Designing an antibody against beta-phosphoglucomutase

The target was this sequence from Streptococcus beta-phosphoglucomutase: MKGFLFDLDGVIADTASYHFAAWQKLVASHFQKSLPNKLEEATKGVSREDSLKVILNYLNISVTEDEFQKLLDEKISYTLLLWRD

The starting binder was an antibody Fv, a pair of heavy-chain and light-chain variable domains: VH: QVQLQQSGAELVRPGTSVKMSCKAAGYIFTDNDMGWIKQRPGHGLEWIGDIKPKNGKTNYNEKFKVKATLTADTSSVTAYMQLSSLTSEDSAIYYCTRVMSGIFEYWGQGTLVTVSA VL: DIVMTQSPSSLAMSVGQKVTLSCKSSQSLFDEKDPINDLAWYQQKPGQSPKMLVYFVNIRASGVPDRFIGSGSGTDFTLTISSVQAEDLADYFCQQSLGGRVTFGAGTKLELK

Here is the predicted structure of the unmutated complex.
Amino acid sequence: MKGFLFDLDGVIADTASYHFAAWQKLVASHFQKSLPNKLEEATKGVSREDSLKVILNYLNISVTEDEFQKLLDEKISYTLLLWRD
Amino acid sequence: QVQLQQSGAELVRPGTSVKMSCKAAGYIFTDNDMGWIKQRPGHGLEWIGDIKPKNGKTNYNEKFKVKATLTADTSSVTAYMQLSSLTSEDSAIYYCTRVMSGIFEYWGQGTLVTVSA
Amino acid sequence: DIVMTQSPSSLAMSVGQKVTLSCKSSQSLFDEKDPINDLAWYQQKPGQSPKMLVYFVNIRASGVPDRFIGSGSGTDFTLTISSVQAEDLADYFCQQSLGGRVTFGAGTKLELK
Repeated sequence: MKGFLFDLDGVIADTASYHFAAWQKLVASHFQKSLPNKLEEATKGVSREDSLKVILNYLNISVTEDEFQKLLDEKISYTLLLWRD
Repeated sequence: QVQLQQSGAELVRPGTSVKMSCKAAGYIFTDNDMGWIKQRPGHGLEWIGDIKPKNGKTNYNEKFKVKATLTADTSSVTAYMQLSSLTSEDSAIYYCTRVMSGIFEYWGQGTLVTVSA
Repeated sequence: DIVMTQSPSSLAMSVGQKVTLSCKSSQSLFDEKDPINDLAWYQQKPGQSPKMLVYFVNIRASGVPDRFIGSGSGTDFTLTISSVQAEDLADYFCQQSLGGRVTFGAGTKLELK
């Protein structure tokens, strides 16, 4: 389920650092694997879809089209959760 | 849609200098280092150095530290390389390339430099 | 500097054959601070600029066909072309960037029969 979280400390945080942390959490949750921090540069300025392709290629993991879309959707939720911290 | 457009071929004499350009498009110029690569027939690829357009800091291959000078102009979105004290060994194709973590993602079309007496 | 040794220096293959290109480094390319190997592969077709094929050992660049498969770790790396196509006629270079200092292999020339 996707949602927006409220209660920002009155400051819009830079989300760039949260995007890769969200991928790291998603990958740990779904695949019990970790992403090296150096991989972040390959995902900067790249669409959510293309970032996931890079990540899955790195992990050497194949997923169905439905699983791919689920992962994209869940990544948004992880980004929002990290934003609250 | 990342594009690196390099300046045209140069025919120059030994002992002179040459300055070539690499105009970037399709990305935020200050987000990535710009690298420079030399290619001579039969000598493969040689890394010259990188420049950070954000602050002008450079990282040179020691072999080229005296030969090459890298600069960048963020207002014109252009990186430059100057080669000094030219000899026949400097005759080569020179590429600019967008760097990602030390990896060369996108390459310009190359600038041919011919040093001829 | 880290020396990158490619083999073979050249080979000729028929369309459809499997090709394995070797790249060996004089020291480990594993980055202990961030556990990834800084190894990339480039293709250069005649008269063209080099093109990135594979980076971080096994990640294919955008638009690179699935027949290009990078593998290896430490000091030993390979680029495999699972079924060579006519358009794969090119020079192939490996490259390392550990510690911010870049070296390339001398390349492998792939010719088609």

The site comprised target residues N37, K38, L39, E41, A42, V54, N57 and Y58 in helices, and P36, K44 and N60 in loops. Residues are numbered sequentially along each chain, not by an antibody scheme. All structures and binding effects described here came from a prediction model, not from experiments.

1. The first mutant carried light-chain P35I/I36W/Y55H/F56S, spanning the binding loops CDR-L1 and CDR-L2 and the framework between them. The starting design had no reliable placement on the target, so the old residues had no assignable contacts. Predicted affinity decreased. The mutant could not be placed with confidence either, leaving the loss unexplained.

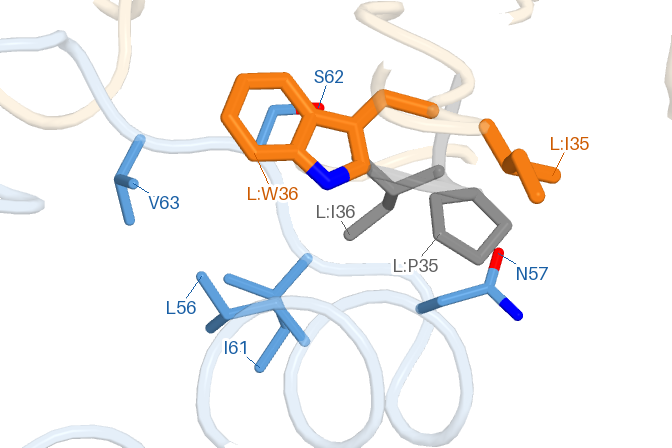
Light-chain I36W/P35I near target L56, N57 and I61, with the old binder laid onto the new pose; old side chains are gray, new ones orange and target residues blue. Each close-up shows one of several predicted models, with close polar atoms joined by dashes; the text goes by what most predictions agree on, which may be fewer bonds.

2. Light-chain P35V alone exchanged a CDR-L1 proline, whose partners were unknown, for a small branched residue. The modelled interaction got weaker than that of the start. Removing proline frees the backbone, but no dependable structure showed whether that mattered.

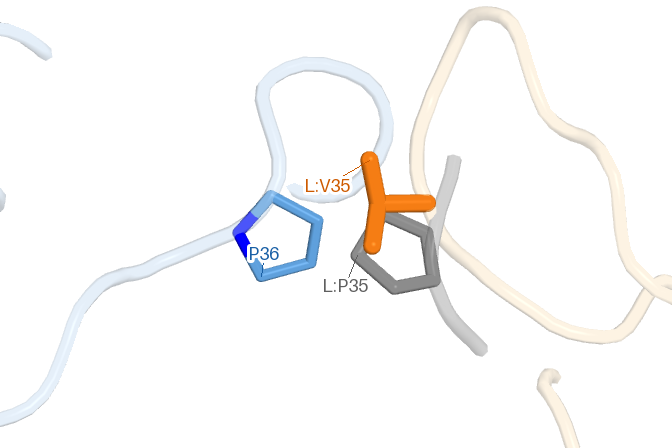
Light-chain P35V beside target P36.

3. Next, light-chain D34E/R60L lengthened an acid in CDR-L1 and removed a positive charge from CDR-L2, again at positions without established contacts. Predicted affinity decreased, and the docking remained too uncertain to say why. The start was still the running best.

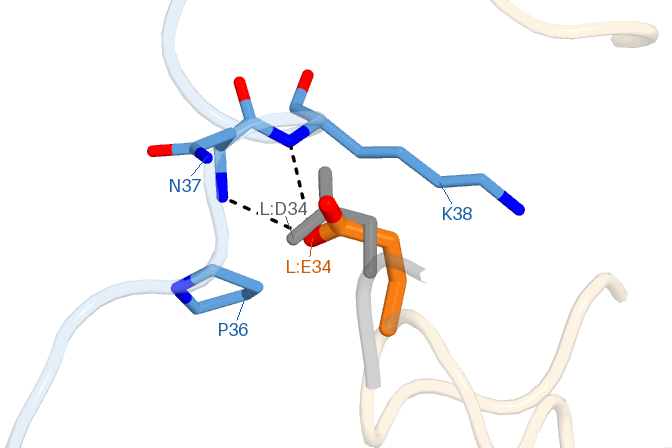
Light-chain D34E with target P36, N37 and K38.

4. Heavy-chain N32F, in CDR-H1, was combined with light-chain D38E/N58H/I59V, in CDR-L1 and CDR-L2. None of the old residues had a defined partner. The modelled interaction got stronger, and this mutant became the running best. A credible interface now appeared, with light-chain E38 forming a salt bridge to target K38. Light-chain H58 and V59 lay against target Y58, the histidine also hydrogen bonding to its backbone, while heavy-chain F32 grazed target E41 and K44. Pairing a charge and covering an aromatic ring plausibly helped settle the antibody, though no single replacement could be credited.

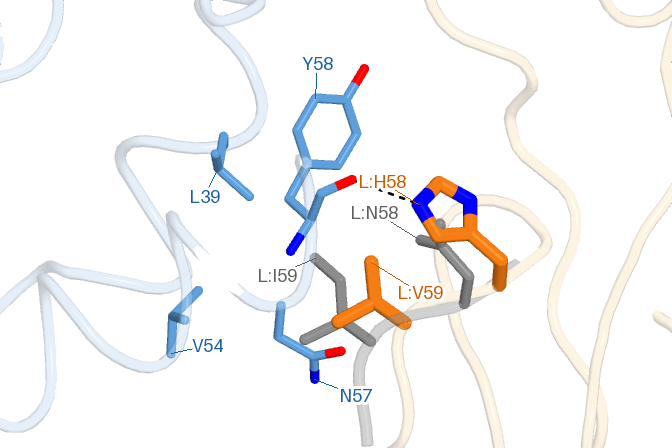
Light-chain N58H/I59V with target L39, V54, N57 and Y58.

5. Light-chain I36N/F56L altered two hydrophobic residues: the isoleucine had rested on target P36 and Y58, and the phenylalanine on target K38 and L39. Predicted affinity decreased. The antibody lost its defined position, perhaps because a polar amide and a smaller leucine covered these nonpolar surfaces less well.

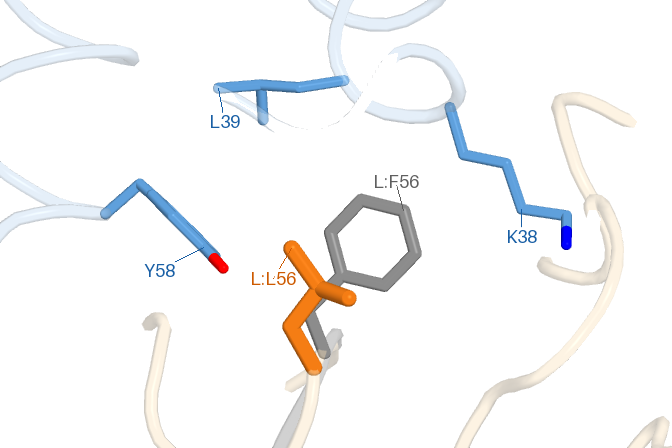
Light-chain F56L, laid onto the earlier pose, with target K38, L39 and Y58.

6. This mutant joined heavy-chain D33E/M100Y to light-chain I36F/H58S. Heavy-chain D33 had no consistent partner, whereas M100, in CDR-H3, touched target E41 and A42. Light-chain I36 met target P36 and Y58, and light-chain H58 bonded to that tyrosine's backbone. The modelled interaction got much weaker, and no trustworthy arrangement remained. The new rings may have crowded the interface, or serine may have been too short to stand in for histidine.

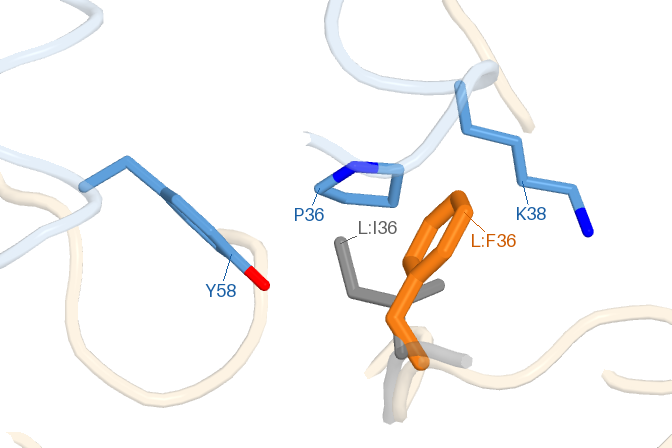
Light-chain I36F, superimposed on the earlier pose, with target P36, K38 and Y58.

7. Light-chain Y55F/R60L changed a framework tyrosine that brushed target A42 and V54, and an arginine whose backbone hydrogen bonded to target N57. Predicted affinity was essentially unchanged, so neither replacement was kept. Light-chain F55 sat more fully against target A42, but L60 only skimmed target N57. A small gain and a small loss may have cancelled.

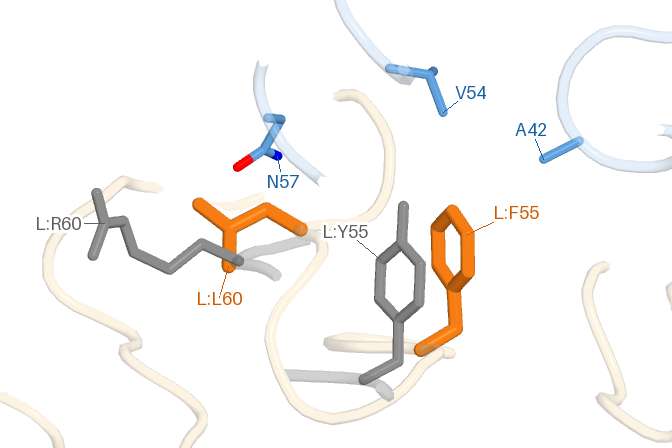
Light-chain Y55F/R60L with target A42, V54 and N57.

8. Light-chain D34E/P35G replaced neighbours in CDR-L1. The aspartate had touched target P36 and N37 and hydrogen bonded to the backbone of target N37 and K38, while the proline made only glancing contact with target P36 and Y58. Predicted affinity increased, and both replacements were carried forward. Light-chain E34 kept the backbone bonds and lay along target N37 and K38, the glycine made no lasting contact, and light-chain F56 now reached target Y58. A longer acid on a more flexible loop may have fitted better. D34E had also been part of the weaker third mutant, so any benefit may have depended on context.

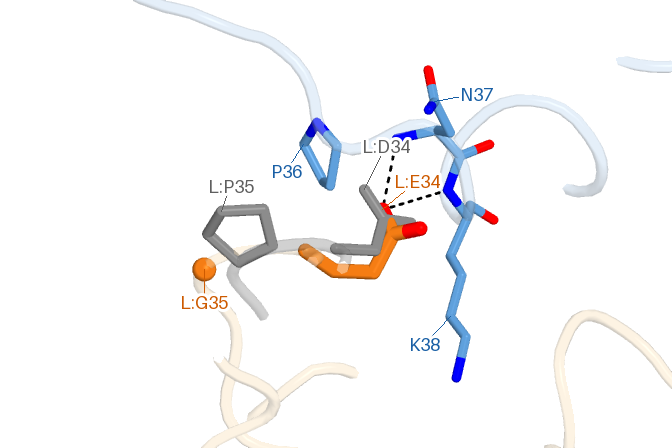
Light-chain D34E/P35G with target P36, N37 and K38.

9. Heavy-chain E105D shortened a CDR-H3 acid that had no persistent contact with the target. The modelled interaction got stronger, making this the running best. The aspartate did not engage the target either, but light-chain Y55 now settled against target A42. The effect was probably indirect, perhaps through the shape of CDR-H3.

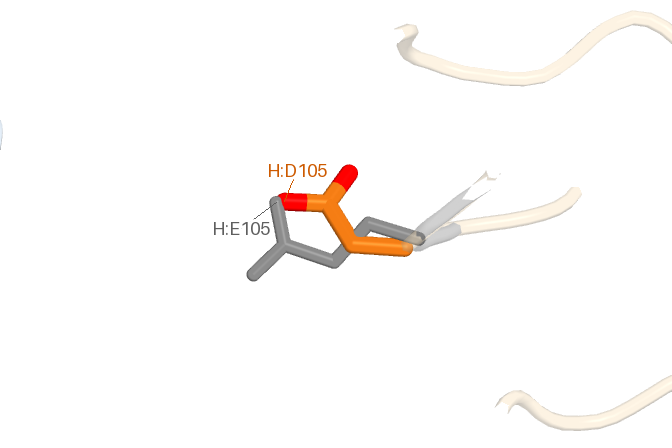
Heavy-chain E105D, with no target residue close enough to be drawn.

10. Light-chain E34N/I36V trimmed both the glutamate bonded to the backbone of target N37 and K38 and the isoleucine nestled among target P36, K38 and Y58. Predicted affinity decreased sharply. The complex became uncertain, so the cause can only be inferred: a neutral amide may be a poorer partner for that backbone than an acid, and valine offers less surface for packing.

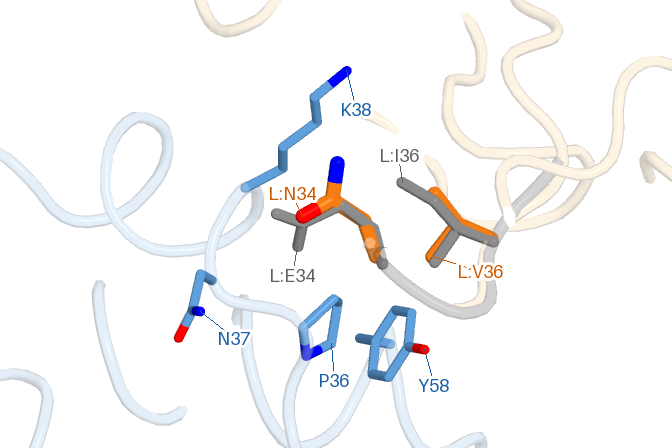
Light-chain E34N/I36V, laid onto the earlier pose, with target P36, N37, K38 and Y58.

11. Heavy-chain S101I replaced a CDR-H3 serine that sat against target K38, hydrogen bonded to its backbone, and used its own backbone to bond with target E41. The modelled interaction got far weaker. This one replacement was enough to leave the antibody without a reliable position. Isoleucine lacks the hydroxyl and adds branched bulk, which suggests that the spot needed something small and polar.

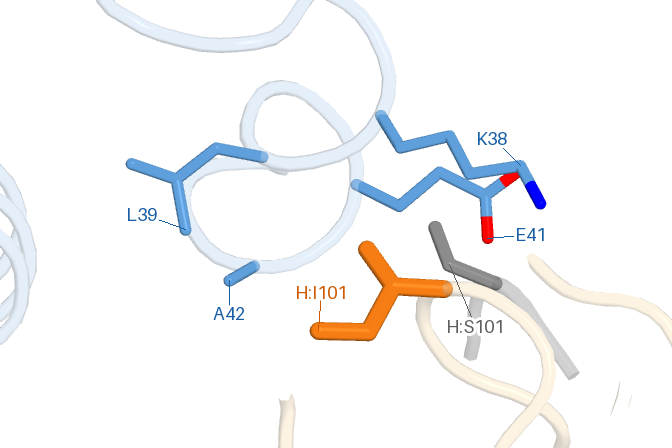
Heavy-chain S101I with target K38, L39, E41 and A42.

12. Heavy-chain S101F came with light-chain E34I/H58N/V59I. The serine had engaged target K38 and E41, the glutamate target N37 and K38, and the histidine and valine the patch at target N57 and Y58. A large decrease in predicted affinity followed, with no clear binding geometry. Bulk at heavy-chain 101 was again a suspect, although losing the glutamate's hydrogen bonds or reverting the CDR-L2 pair could also have contributed.

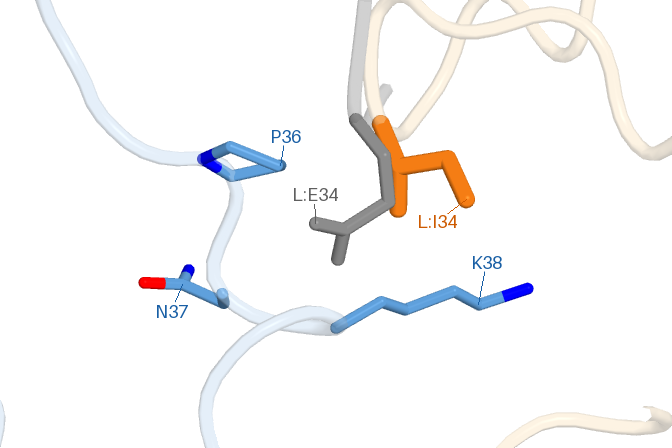
Light-chain E34I, superimposed on the earlier pose, with target P36, N37 and K38.

13. Heavy-chain I103N, at a CDR-H3 position with no regular target contact, was paired with light-chain Y55F, where the tyrosine rested on target A42. Predicted affinity increased, and both replacements entered the running best. The asparagine found no target partner, light-chain F55 stayed on target A42, and light-chain F56 lost its contact with target Y58. These contacts did not explain the gain, and neither replacement was tested alone.

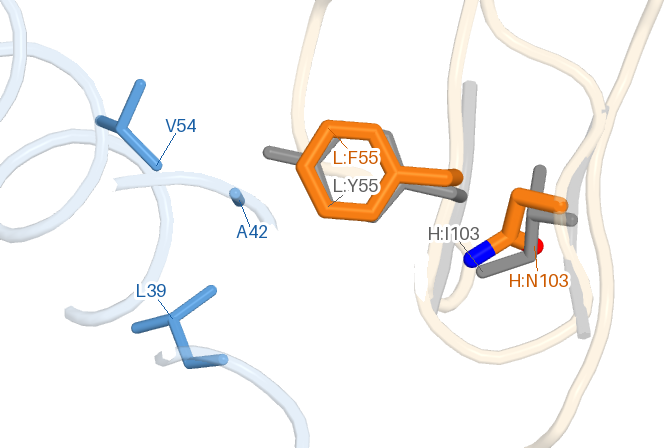
Light-chain Y55F and heavy-chain I103N with target L39, A42 and V54.

14. Heavy-chain F32K was tried with light-chain E38K/F55P/V59L. Heavy-chain F32 had leaned on target E41 and K44. The three light-chain residues had, respectively, formed the salt bridge to target K38, covered target A42, and touched target N57 and Y58. The modelled interaction got much weaker, and the docking became unreliable. A lysine facing target K38 would be expected to repel it, but the loss of aromatic rings or a proline in the framework might also have hurt.

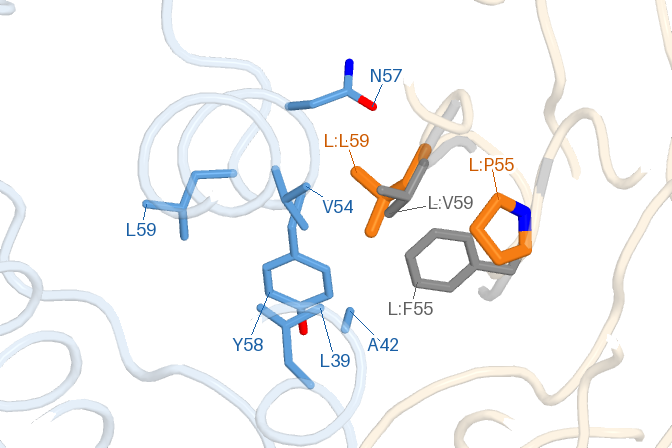
Light-chain F55P/V59L, laid onto the earlier pose, with target L39, A42, V54, N57 and Y58.

15. Light-chain E38A cut back the glutamate that lay against target K38 and paired with its charge. Predicted affinity decreased steeply. The alanine made no stable contact, and the antibody shifted on the target, suggesting that the acid had helped anchor its orientation.

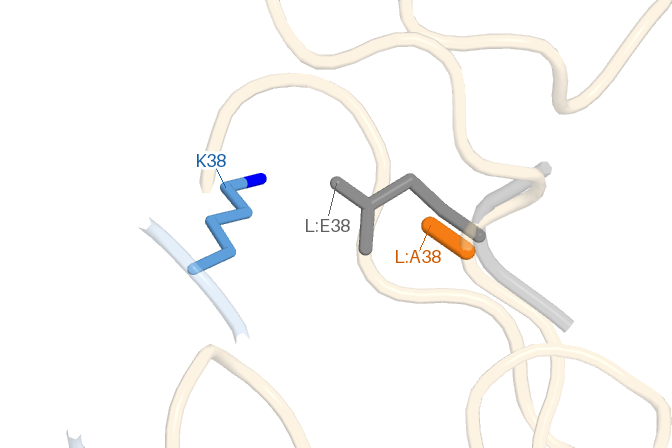
Light-chain E38A beside target K38.

16. Light-chain E38D shortened the same partner of target K38 by one carbon, restoring the starting residue. The modelled interaction held about steady, and the running best kept its glutamate. Aspartate preserved the salt bridge without the accompanying packing. Set beside the alanine result, this implied that negative charge mattered more here than length.

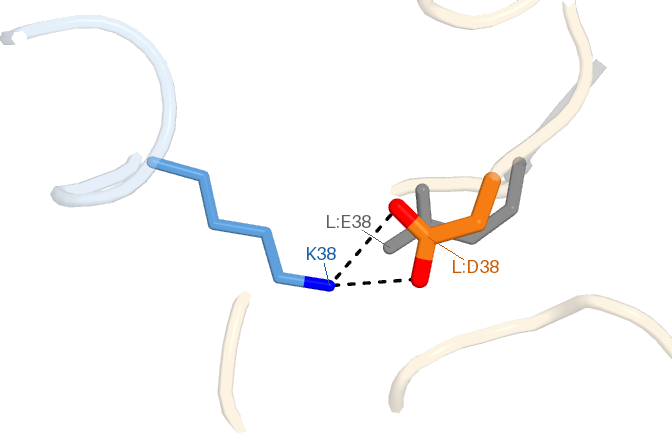
Light-chain E38D beside target K38.

The best design overall was mutant 13, carrying heavy-chain N32F/I103N/E105D and light-chain D34E/P35G/D38E/Y55F/N58H/I59V. Its predicted affinity was far higher than that of the start, although confidence in its modelled interface was only moderate.

Its sequence was: VH: QVQLQQSGAELVRPGTSVKMSCKAAGYIFTDFDMGWIKQRPGHGLEWIGDIKPKNGKTNYNEKFKVKATLTADTSSVTAYMQLSSLTSEDSAIYYCTRVMSGNFDYWGQGTLVTVSA VL: DIVMTQSPSSLAMSVGQKVTLSCKSSQSLFDEKEGINELAWYQQKPGQSPKMLVFFVHVRASGVPDRFIGSGSGTDFTLTISSVQAEDLADYFCQQSLGGRVTFGAGTKLELK

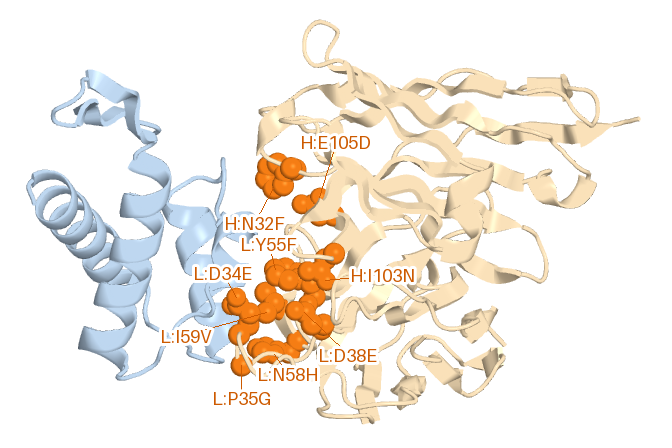
The whole final complex, with the target pale blue, the binder pale orange and side chains that differ from the start as orange spheres.

The predictions favored a binder that surrounded target K38. The clearest evidence, from single replacements, supported an acid of either length at light-chain 38 and a small hydrogen-bonding serine at heavy-chain 101. Light-chain D31 also formed a salt bridge with that lysine, though it was never varied, and light-chain E34 held the backbone of target N37 and K38.

Around this polar centre, the models favored hydrophobic and aromatic cover: light-chain I36 against target P36, K38 and Y58, light-chain F55 and F56 over target A42, K38 and L39, and heavy-chain F32 and M100 beside target E41. Light-chain H58, V59 and R60 engaged target N57 and Y58 through packing and backbone hydrogen bonds. These preferences were less certain, because those positions changed only in combinations. Away from direct contact, heavy-chain 105 did better with aspartate than glutamate.

The predictions argued most clearly against removing the acid at light-chain 38 or putting a bulky hydrophobe at heavy-chain 101. More tentatively, they disfavored an uncharged residue at light-chain 34 and every tested departure from isoleucine at light-chain 36.